# Substitutions at a nanobody interface with a predicted amidohydrolase

The target is a predicted amidohydrolase from the Terrabacteria group, possibly one domain of it: MFETEFGKIGIVVCFDRHYPESIRTEALKGANLILIPTVNTKAEPSEMFEWELRVQAFQSSVAIAMCNRVGVEGEMVFSGESIVVDENGNVIKKADDTEQILYAEIDLEKSEKVRAQRLYTQLRRTEFYV

The starting binder is a 122-residue nanobody (VHH): EVQLVESGGGVVQPGRSLRLSCAASGFTFSRSEMHWVRQAPGKGLEWIGNIIIPEFTGYNPSLKSLVTISRDDSTNTLYLQMNSLRAEDTAIYYCARAKGLVLFGMGEFDYWGKGTLVTVSS

Here is the predicted structure of the unmutated complex.
């Protein structure tokens, strides 16, 4: 968990994005944005992976940005399956097959406000979970 | 008072490497998103890249693999490593503090350094 002057940032590595517990846990720790560094594979079923992030962003009231980690020093680029989703599950930006300069300004206070109103993270019945 | 002071510029031969530094003071550096931007003679501003947290850096696609941005929060210092320098890399290099959270690309900046000149010449 990283604190910035704009909000709290959580990290969910690559494959862990397919496990709802990973994203939910970072949101429960107070993350306003979850960054997902990944290795871009074009063999993935891209439509389902987009919805996977959109639904989880909505359910946990958290913005999610998934970006490729490329190059010899692990630098991040917005390409391939890269996507930015807001705290309501809306796609703000989605990459195409080219490398792009993405401008996406994120207001992390919105996720805090939405989370307080939607209550999906507060009203969990953990006594019934594994 | 917010201050950003770049250093490490100078004359360097083509093909060499150079590391620029930006000393920051007057704000909580570790919580700030920082950028490098350059301006070649007679040209507009060109965004080089940013760093939000040490694990996440973004780069202008035209400069990727030639540059690396890093930060040392214990010394409040931002770095730009440039490799395989070319004559077209001659520019004034600025560090800047983001006004908002920008994932990639040139956003709005509320503070700029004075810049450091890099001249790539034989």
């Amino acid at each position: 968990m990283f604190e910035t002057e704009f909000g709290k940032i959580g990290i969910v590595v690559c494959f862990d994005r397919h496990y709802p517990e990973s994203i939910r846990t970072e949101a429960l720790k107070g993350a306003n944005l979850i960054l997902i560094p990944t290795v871009n594979t074009k063999a993935e079923p891209s439509e389902m992976f987009e919805w996977e992030l959109r639904v989880q962003a909505f359910q946990s009231s958290v913005a999610i940005a998934m970006c490729n980690r490329v190059g010899v020093e692990g630098e991040m680029v917005f390409s391939g399956e890269s996507i930015v989703v807001d705290e309501n599950g809306n796609v703000i930006k989605k990459a195409d097959d080219t490398e792009q300069i993405l401008y996406a300004e994120i207001d992390l206070e919105k996720s805090e406000k939405v989370r307080a109103q939607r209550l999906y993270t507060q009203l969990r019945r953990t006594e019934f979970y594994v | 008072e917010v201050q950003l002071v770049e250093s490490g510029g100078g004359v360097v031969q083509p093909g060499r490497s150079l590391r620029l530094s930006c000393a920051a003071s007057g704000f909580t550096f570790s919580r700030s998103e920082m950028h490098w931007v350059r301006q070649a003679p007679g040209k507009g501003l060109e965004w080089i890249g940013n760093i939000i947290i040490p694990e996440f850096t973004g780069y202008n696609p035209s400069l990727k693999s030639l540059v690396t941005i890093s930060r040392d929060d214990s010394t409040n210092t931002l770095y730009l490593q440039m490799n395989s320098l070319r004559a077209e890399d001659t520019a004034i290099y600025y560090c800047a503090r983001a006004k908002g959270l920008v994932l990639f690309g040139m956003g709005e900046f509320d503070y700029w350094g004075k810049g450091t000149l890099v001249t790539v010449s034989s």

Both chains are numbered sequentially, without an antibody scheme. All structures and binding effects here are model predictions, and experiments might show something different.

The target site combines hydrophobic strand residues, including F2, I11, L35 and C67, with loops around F6, M76 and I101 to I106. Initially, the binder's CDR1 meets target E3 to E5, CDR2 spans target F2 to M76 across the site, and CDR3 makes backbone hydrogen bonds with target A104 and I106. Each mutant is built on the incumbent, the best design so far, and compared with it.

## I53L/F56Y

The model suggests that I53L/F56Y lowers affinity. In the starting design, binder I53 rests against target F2 and I11, and binder F56 against target L35 and M76. Altered branching or an added hydroxyl may fit these nonpolar surfaces poorly, but the mutant cannot be placed reliably. The starting design remains the incumbent.

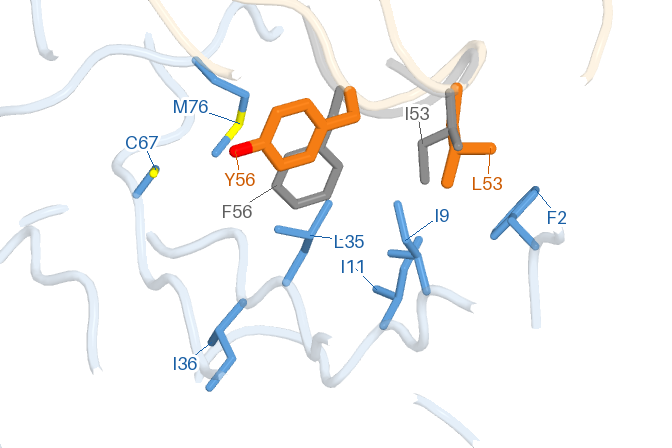
I53L/F56Y is laid onto the earlier pose near target F2, I11, L35 and M76, with old side chains gray, new ones orange and target residues blue. Each close-up shows one of several predicted models, with close polar atoms joined by dashes; the text follows the consensus of the predictions, so the two can differ.

## L101F/F104I

With L101F/F104I in place, predicted binding falls. Binder L101 originally contacts target F6 and L108, while binder F104 contacts target C67, F78 and L102. Both substitutions stay hydrophobic, which suggests a problem of shape, although there is no dependable structure to show where. Neither is kept.

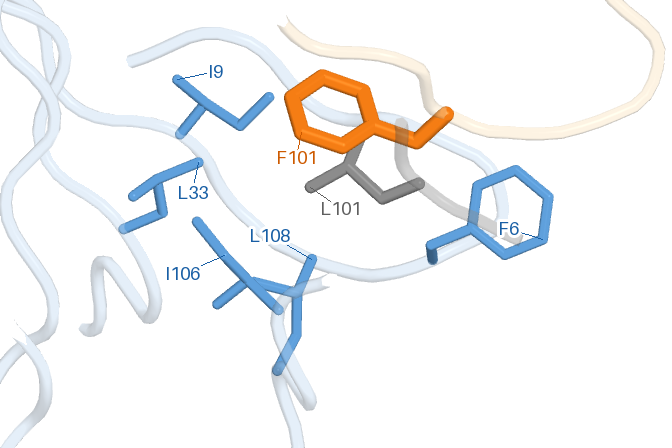
L101F is shown among target F6, L33, I106 and L108.

## S32E/G107Y

Computed affinity decreases following S32E/G107Y. Binder S32 only grazes target E5, as binder G107 does target Y103. Glutamate could repel target E5 and tyrosine could crowd CDR3, but the mutant's position is too uncertain to confirm either. The incumbent stands.

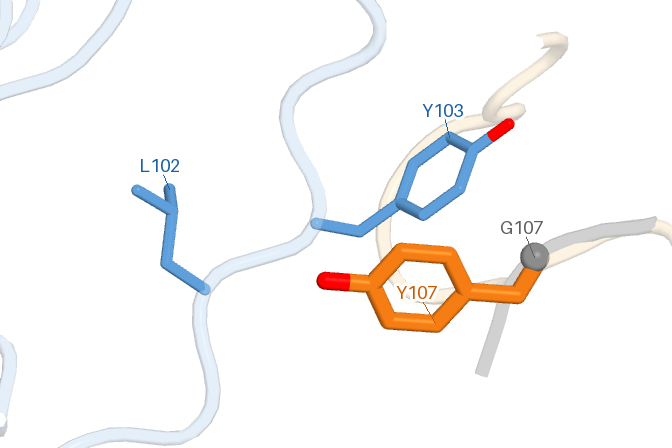
G107Y is overlaid on the earlier pose beside target L102 and Y103.

## F56Y/Y59W

For F56Y/Y59W, the prediction is weaker binding, so the pair is dropped. Binder F56 lies against target L35 and M76, and binder Y59 against target E75; their replacements have no trustworthy placement. Both mutants containing F56Y lose, consistent with an unwelcome hydroxyl on a hydrophobic patch, though neither isolates it.

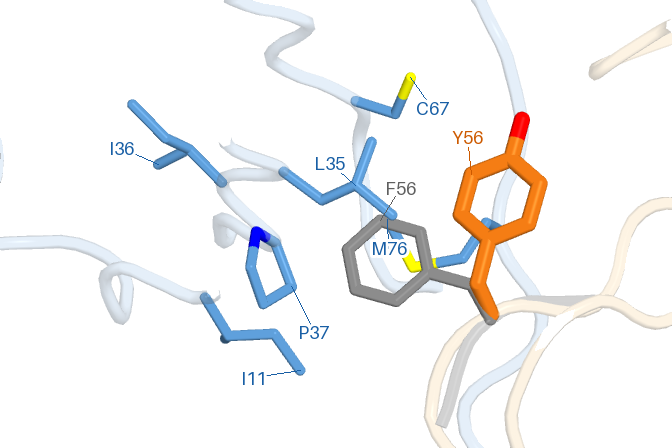
F56Y is overlaid on the earlier pose near target L35, C67 and M76.

## R31Y

The R31Y mutant is expected to bind less readily than the incumbent. Binder R31 forms a salt bridge with target E3, contacts target T4 and shares a backbone hydrogen bond with target E5. Tyrosine cannot supply the positive charge, a plausible cause even though the model settles on no clear arrangement. Arginine stays.

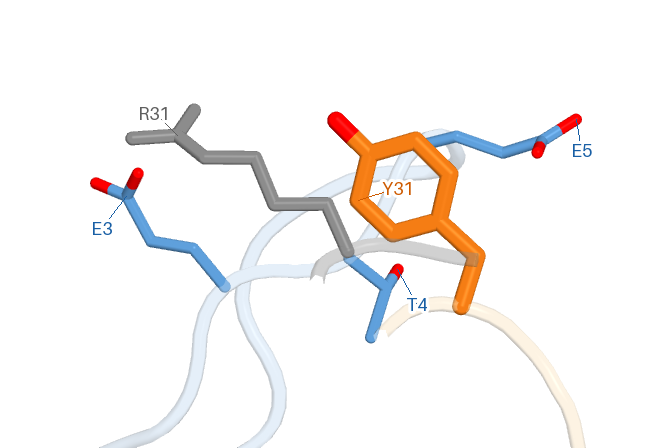
R31Y is shown beside target E3, T4 and E5.

## T57Q/A98S

The model suggests that T57Q/A98S leaves affinity higher than before. Binder Q57 keeps threonine's backbone hydrogen bond with target M76. Binder S98 only brushes target F6, where alanine brushed E5 and F6. These local contacts do not explain the gain.

Elsewhere, binder S32 gains a hydrogen bond to target E5, binder V102 reaches target E105, and binder F104 bonds backbone to backbone with target A104. Binder K64 loses its contact and salt bridge with target E99. A subtle reseating may be responsible, but neither substitution can be credited alone. Both enter the incumbent.

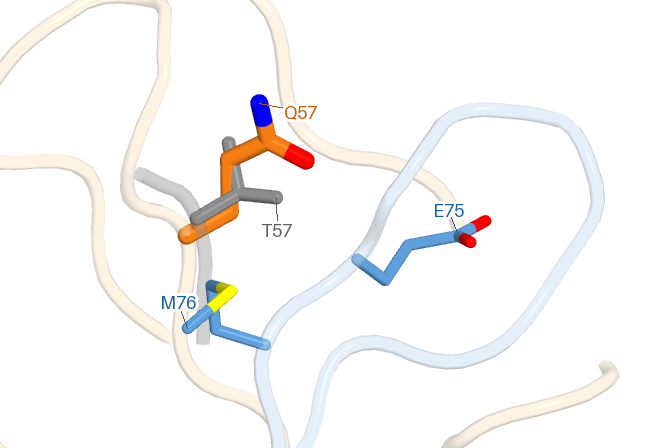
T57Q is shown beside target E75 and M76.

## E55Q

With E55Q in place, modelled binding rises. Binder residue 55 contacts target F2 and I11 both before and after, so the likely benefit is replacing a charge with a similarly sized neutral group beside nonpolar side chains.

CDR2 also engages the neighboring target loop more fully. Binder Q57 adds hydrogen bonds to the backbone of target E73 and G74, and binder Y59 adds a backbone bond with target M76, while binder P61 leaves target E99 and I101. The incumbent now carries E55Q/T57Q/A98S.

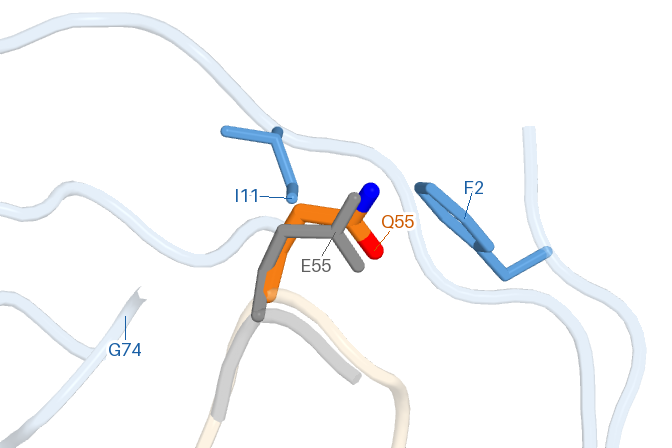
E55Q is shown with target F2, I11 and G74.

## Q55E/Q57T

Predicted affinity decreases following Q55E/Q57T. The charge returns beside target F2 and I11, binder T57 keeps only its backbone bond with target M76, and binder Y59 loses its own bond to that residue. Added contact between binder R31 and target E3 apparently does not compensate. The result agrees with a preference for neutral residue 55 but does not isolate residue 57. Both glutamines stay.

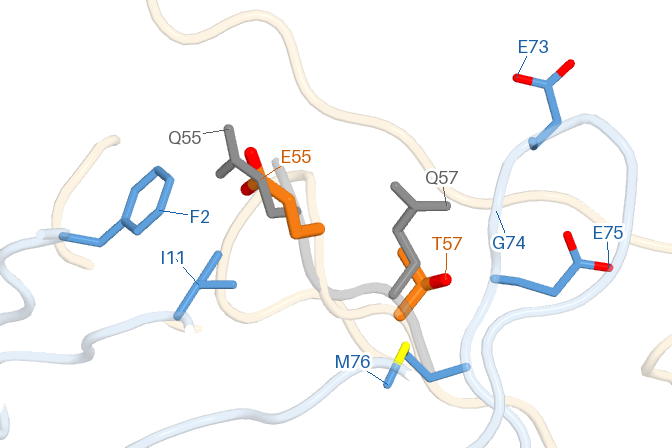
Q55E/Q57T is shown with target F2, I11 and E73 to M76.

## L101F/G105Y

The prediction for L101F/G105Y is much weaker binding. Binder L101 fits against target F6 and L108 while its backbone bonds to target I106; binder G105 only skims target I101 and Y103. Two added rings may overcrowd CDR3, although no reliable complex emerges to show it. The incumbent is unchanged.

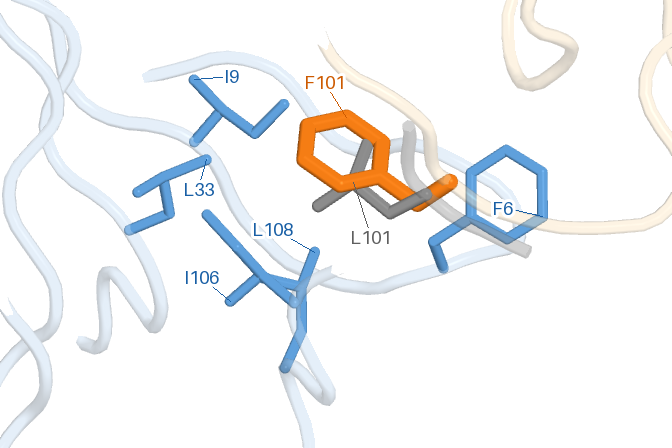
L101F is shown near target F6, I9, I106 and L108.

## G58L/L101F

The G58L/L101F mutant is expected to bind far less readily than the incumbent and is set aside. Binder G58 has only marginal contact with target M76, and neither new side chain can be located with confidence. Every mutant containing L101F loses, suggesting that a rigid ring fits poorly beside target F6 and L108, but each also carries another substitution.

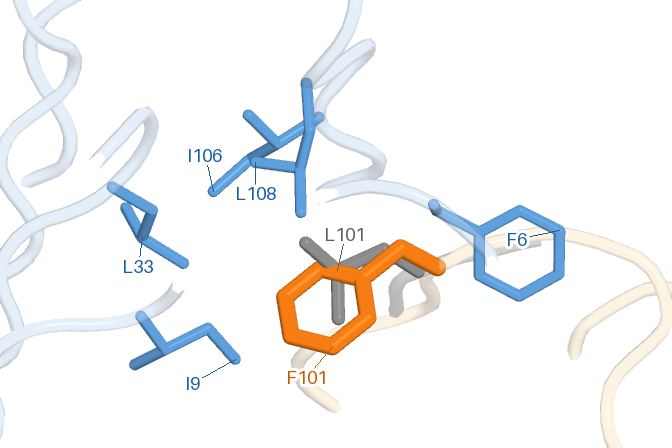
L101F is shown with target F6, L33 and L108.

## F104D

The model suggests that F104D leaves affinity far lower than before. In the incumbent, binder F104 nestles against target C67, M76, V77 and F78 and shares a backbone bond with target A104. Aspartate exchanges all this for contact with target L102 and a hydrogen bond to its backbone.

The binder also shifts, losing contacts that include its S32 bond to target E5 and its F56 contact with target M76. A short, charged group probably suits this hydrophobic patch badly. F104D is discarded.

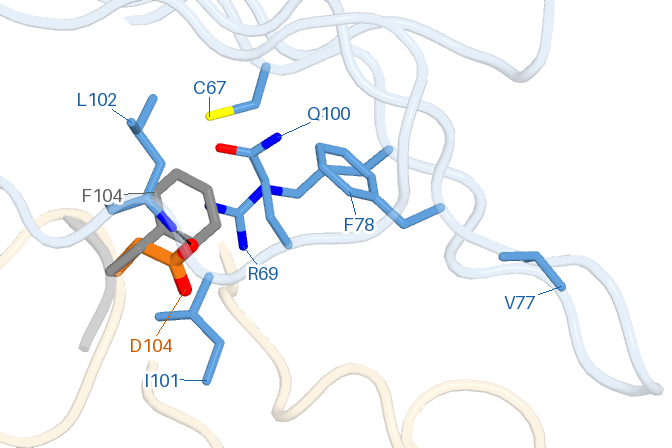
F104D is shown among target C67, V77, F78 and L102.

## G107I

With G107I in place, predicted binding falls sharply. Binder G107 scarcely reaches target Y103 and the mutant has no credible placement, so contacts do not explain the loss. CDR3 may need glycine's small size or backbone freedom here, both of which branched isoleucine removes. Glycine is retained.

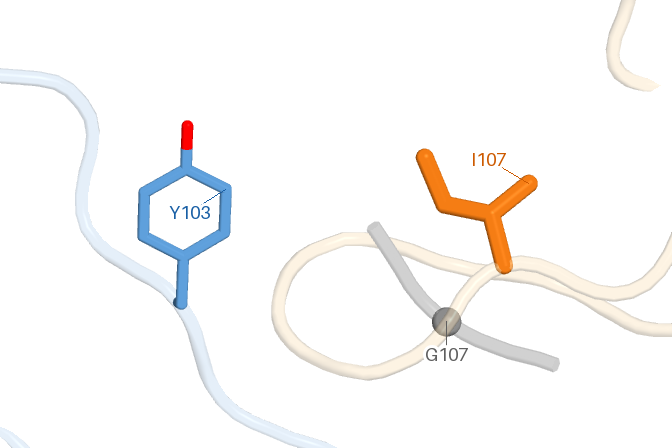
G107I is shown beside target Y103.

## L101H

Computed affinity decreases greatly following L101H. A polar ring replaces the binder leucine lying against target F6 and L108, and the bound arrangement becomes uncertain. Together with the phenylalanine mutants, this suggests that both aliphatic shape and hydrophobicity matter here. Leucine stays.

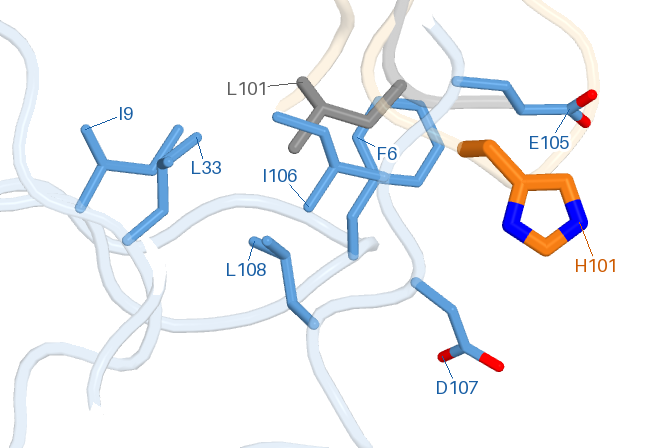
L101H is shown among target F6, L33, I106 and L108.

## F104E

For F104E, the prediction is weakened binding, and the incumbent holds. Glutamate hydrogen-bonds to the backbone of target L102 but gives up phenylalanine's contacts with target C67, M76, V77 and F78 and its bond with target A104. Binder F56 again loses target M76. The penalty is smaller than with aspartate, perhaps because a longer chain has more freedom to position its charge.

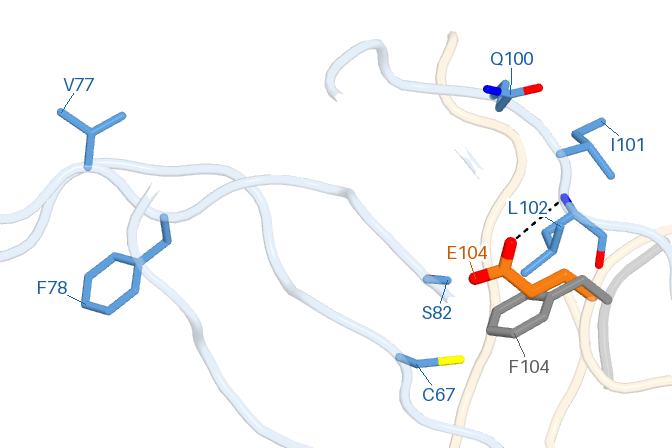
F104E is shown with target C67, V77, F78 and L102.

## R31H/I53L

The R31H/I53L mutant is expected to associate less readily than the incumbent. Binder H31 preserves the backbone bond with target E5 but loses the salt bridge to target E3. Binder L53 keeps target F2 and trades target I9 for I11.

Binder Q57 also loses its bonds to target E73 and G74, and binder Y59 its bond to target M76, while binder P61 gains contact with target E99 to I101. The lost polar interactions may explain the decline, though the substitutions are not separated. Neither is kept.

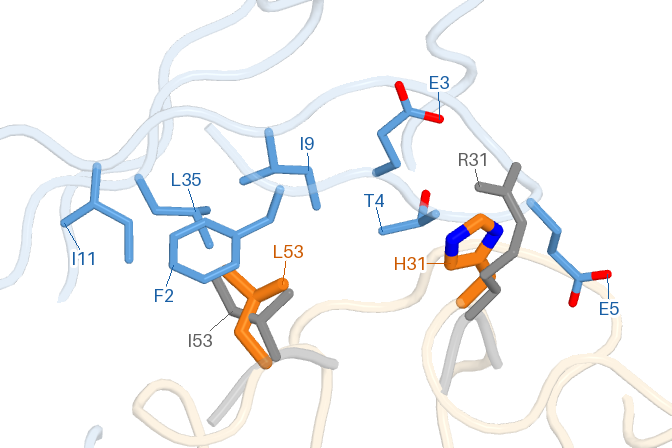
R31H/I53L is shown with target F2, E3, E5, I9 and I11.

## G58L/F104V

The model suggests that G58L/F104V raises affinity, and both substitutions are carried forward. Where glycine hardly met target M76, binder L58 now covers target C67, M76 and V77, a surface previously served by binder F104. The smaller V104 keeps target F78 and the backbone bond with target A104, and lies against target L102, Y103 and A104. Binder L101 and L103 gain target L33 and A65 respectively, while binder Q55 loses target I11.

The substitutions look complementary: valine may free space that leucine fills from CDR2. Competition with binder F104 could then have contributed to the G58L/L101F loss. Neither G58L nor F104V is tested alone, so the gain belongs to the pair.

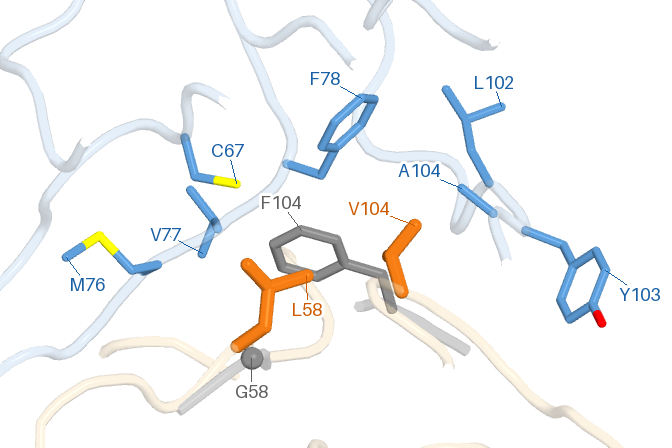
G58L/F104V is shown with target C67, M76 to F78 and L102 to A104.

## The resulting design

The best design overall carries E55Q/T57Q/G58L/A98S/F104V. It is predicted to bind far better than the start, with moderate confidence in the modelled interface.

Its sequence is: EVQLVESGGGVVQPGRSLRLSCAASGFTFSRSEMHWVRQAPGKGLEWIGNIIIPQFQLYNPSLKSLVTISRDDSTNTLYLQMNSLRAEDTAIYYCARSKGLVLVGMGEFDYWGKGTLVTVSS

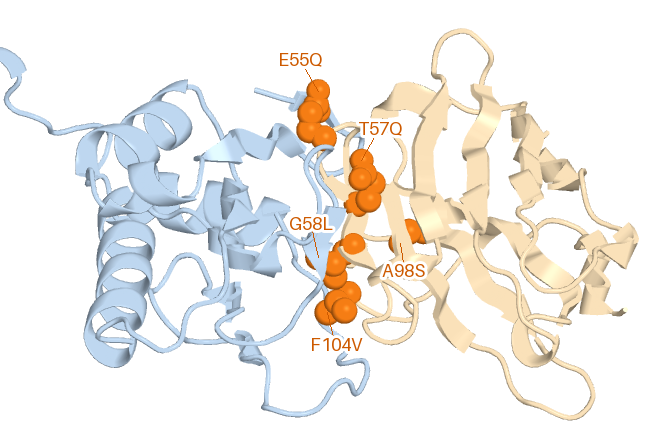
The whole complex is shown with the target pale blue, the binder pale orange and the E55Q/T57Q/G58L/A98S/F104V side chains as orange spheres.

## What this target wants from a binder

The predictions favor a hydrophobic center flanked by backbone hydrogen bonds. In CDR3, binder L101, L103 and V104 pair with the backbone of target I106 and A104. Leucine is preferred at 101, against target F6, L33 and L108. Binder position 104 is best kept nonpolar, with valine favored in combination with leucine at 58.

In CDR2, the favored design holds I53 and F56 against the target's hydrophobic strands, places neutral Q55 beside target F2, and uses Q57 and Y59 to bond with the backbone of the target's E73 to M76 stretch. In CDR1, R31 supplies a positive charge for target E3.

The predictions argue against acids at binder positions 55 and 104, rings at 101, bulk at 107 and loss of arginine at 31. I53L and F56Y also warrant caution, though both are seen only alongside other substitutions.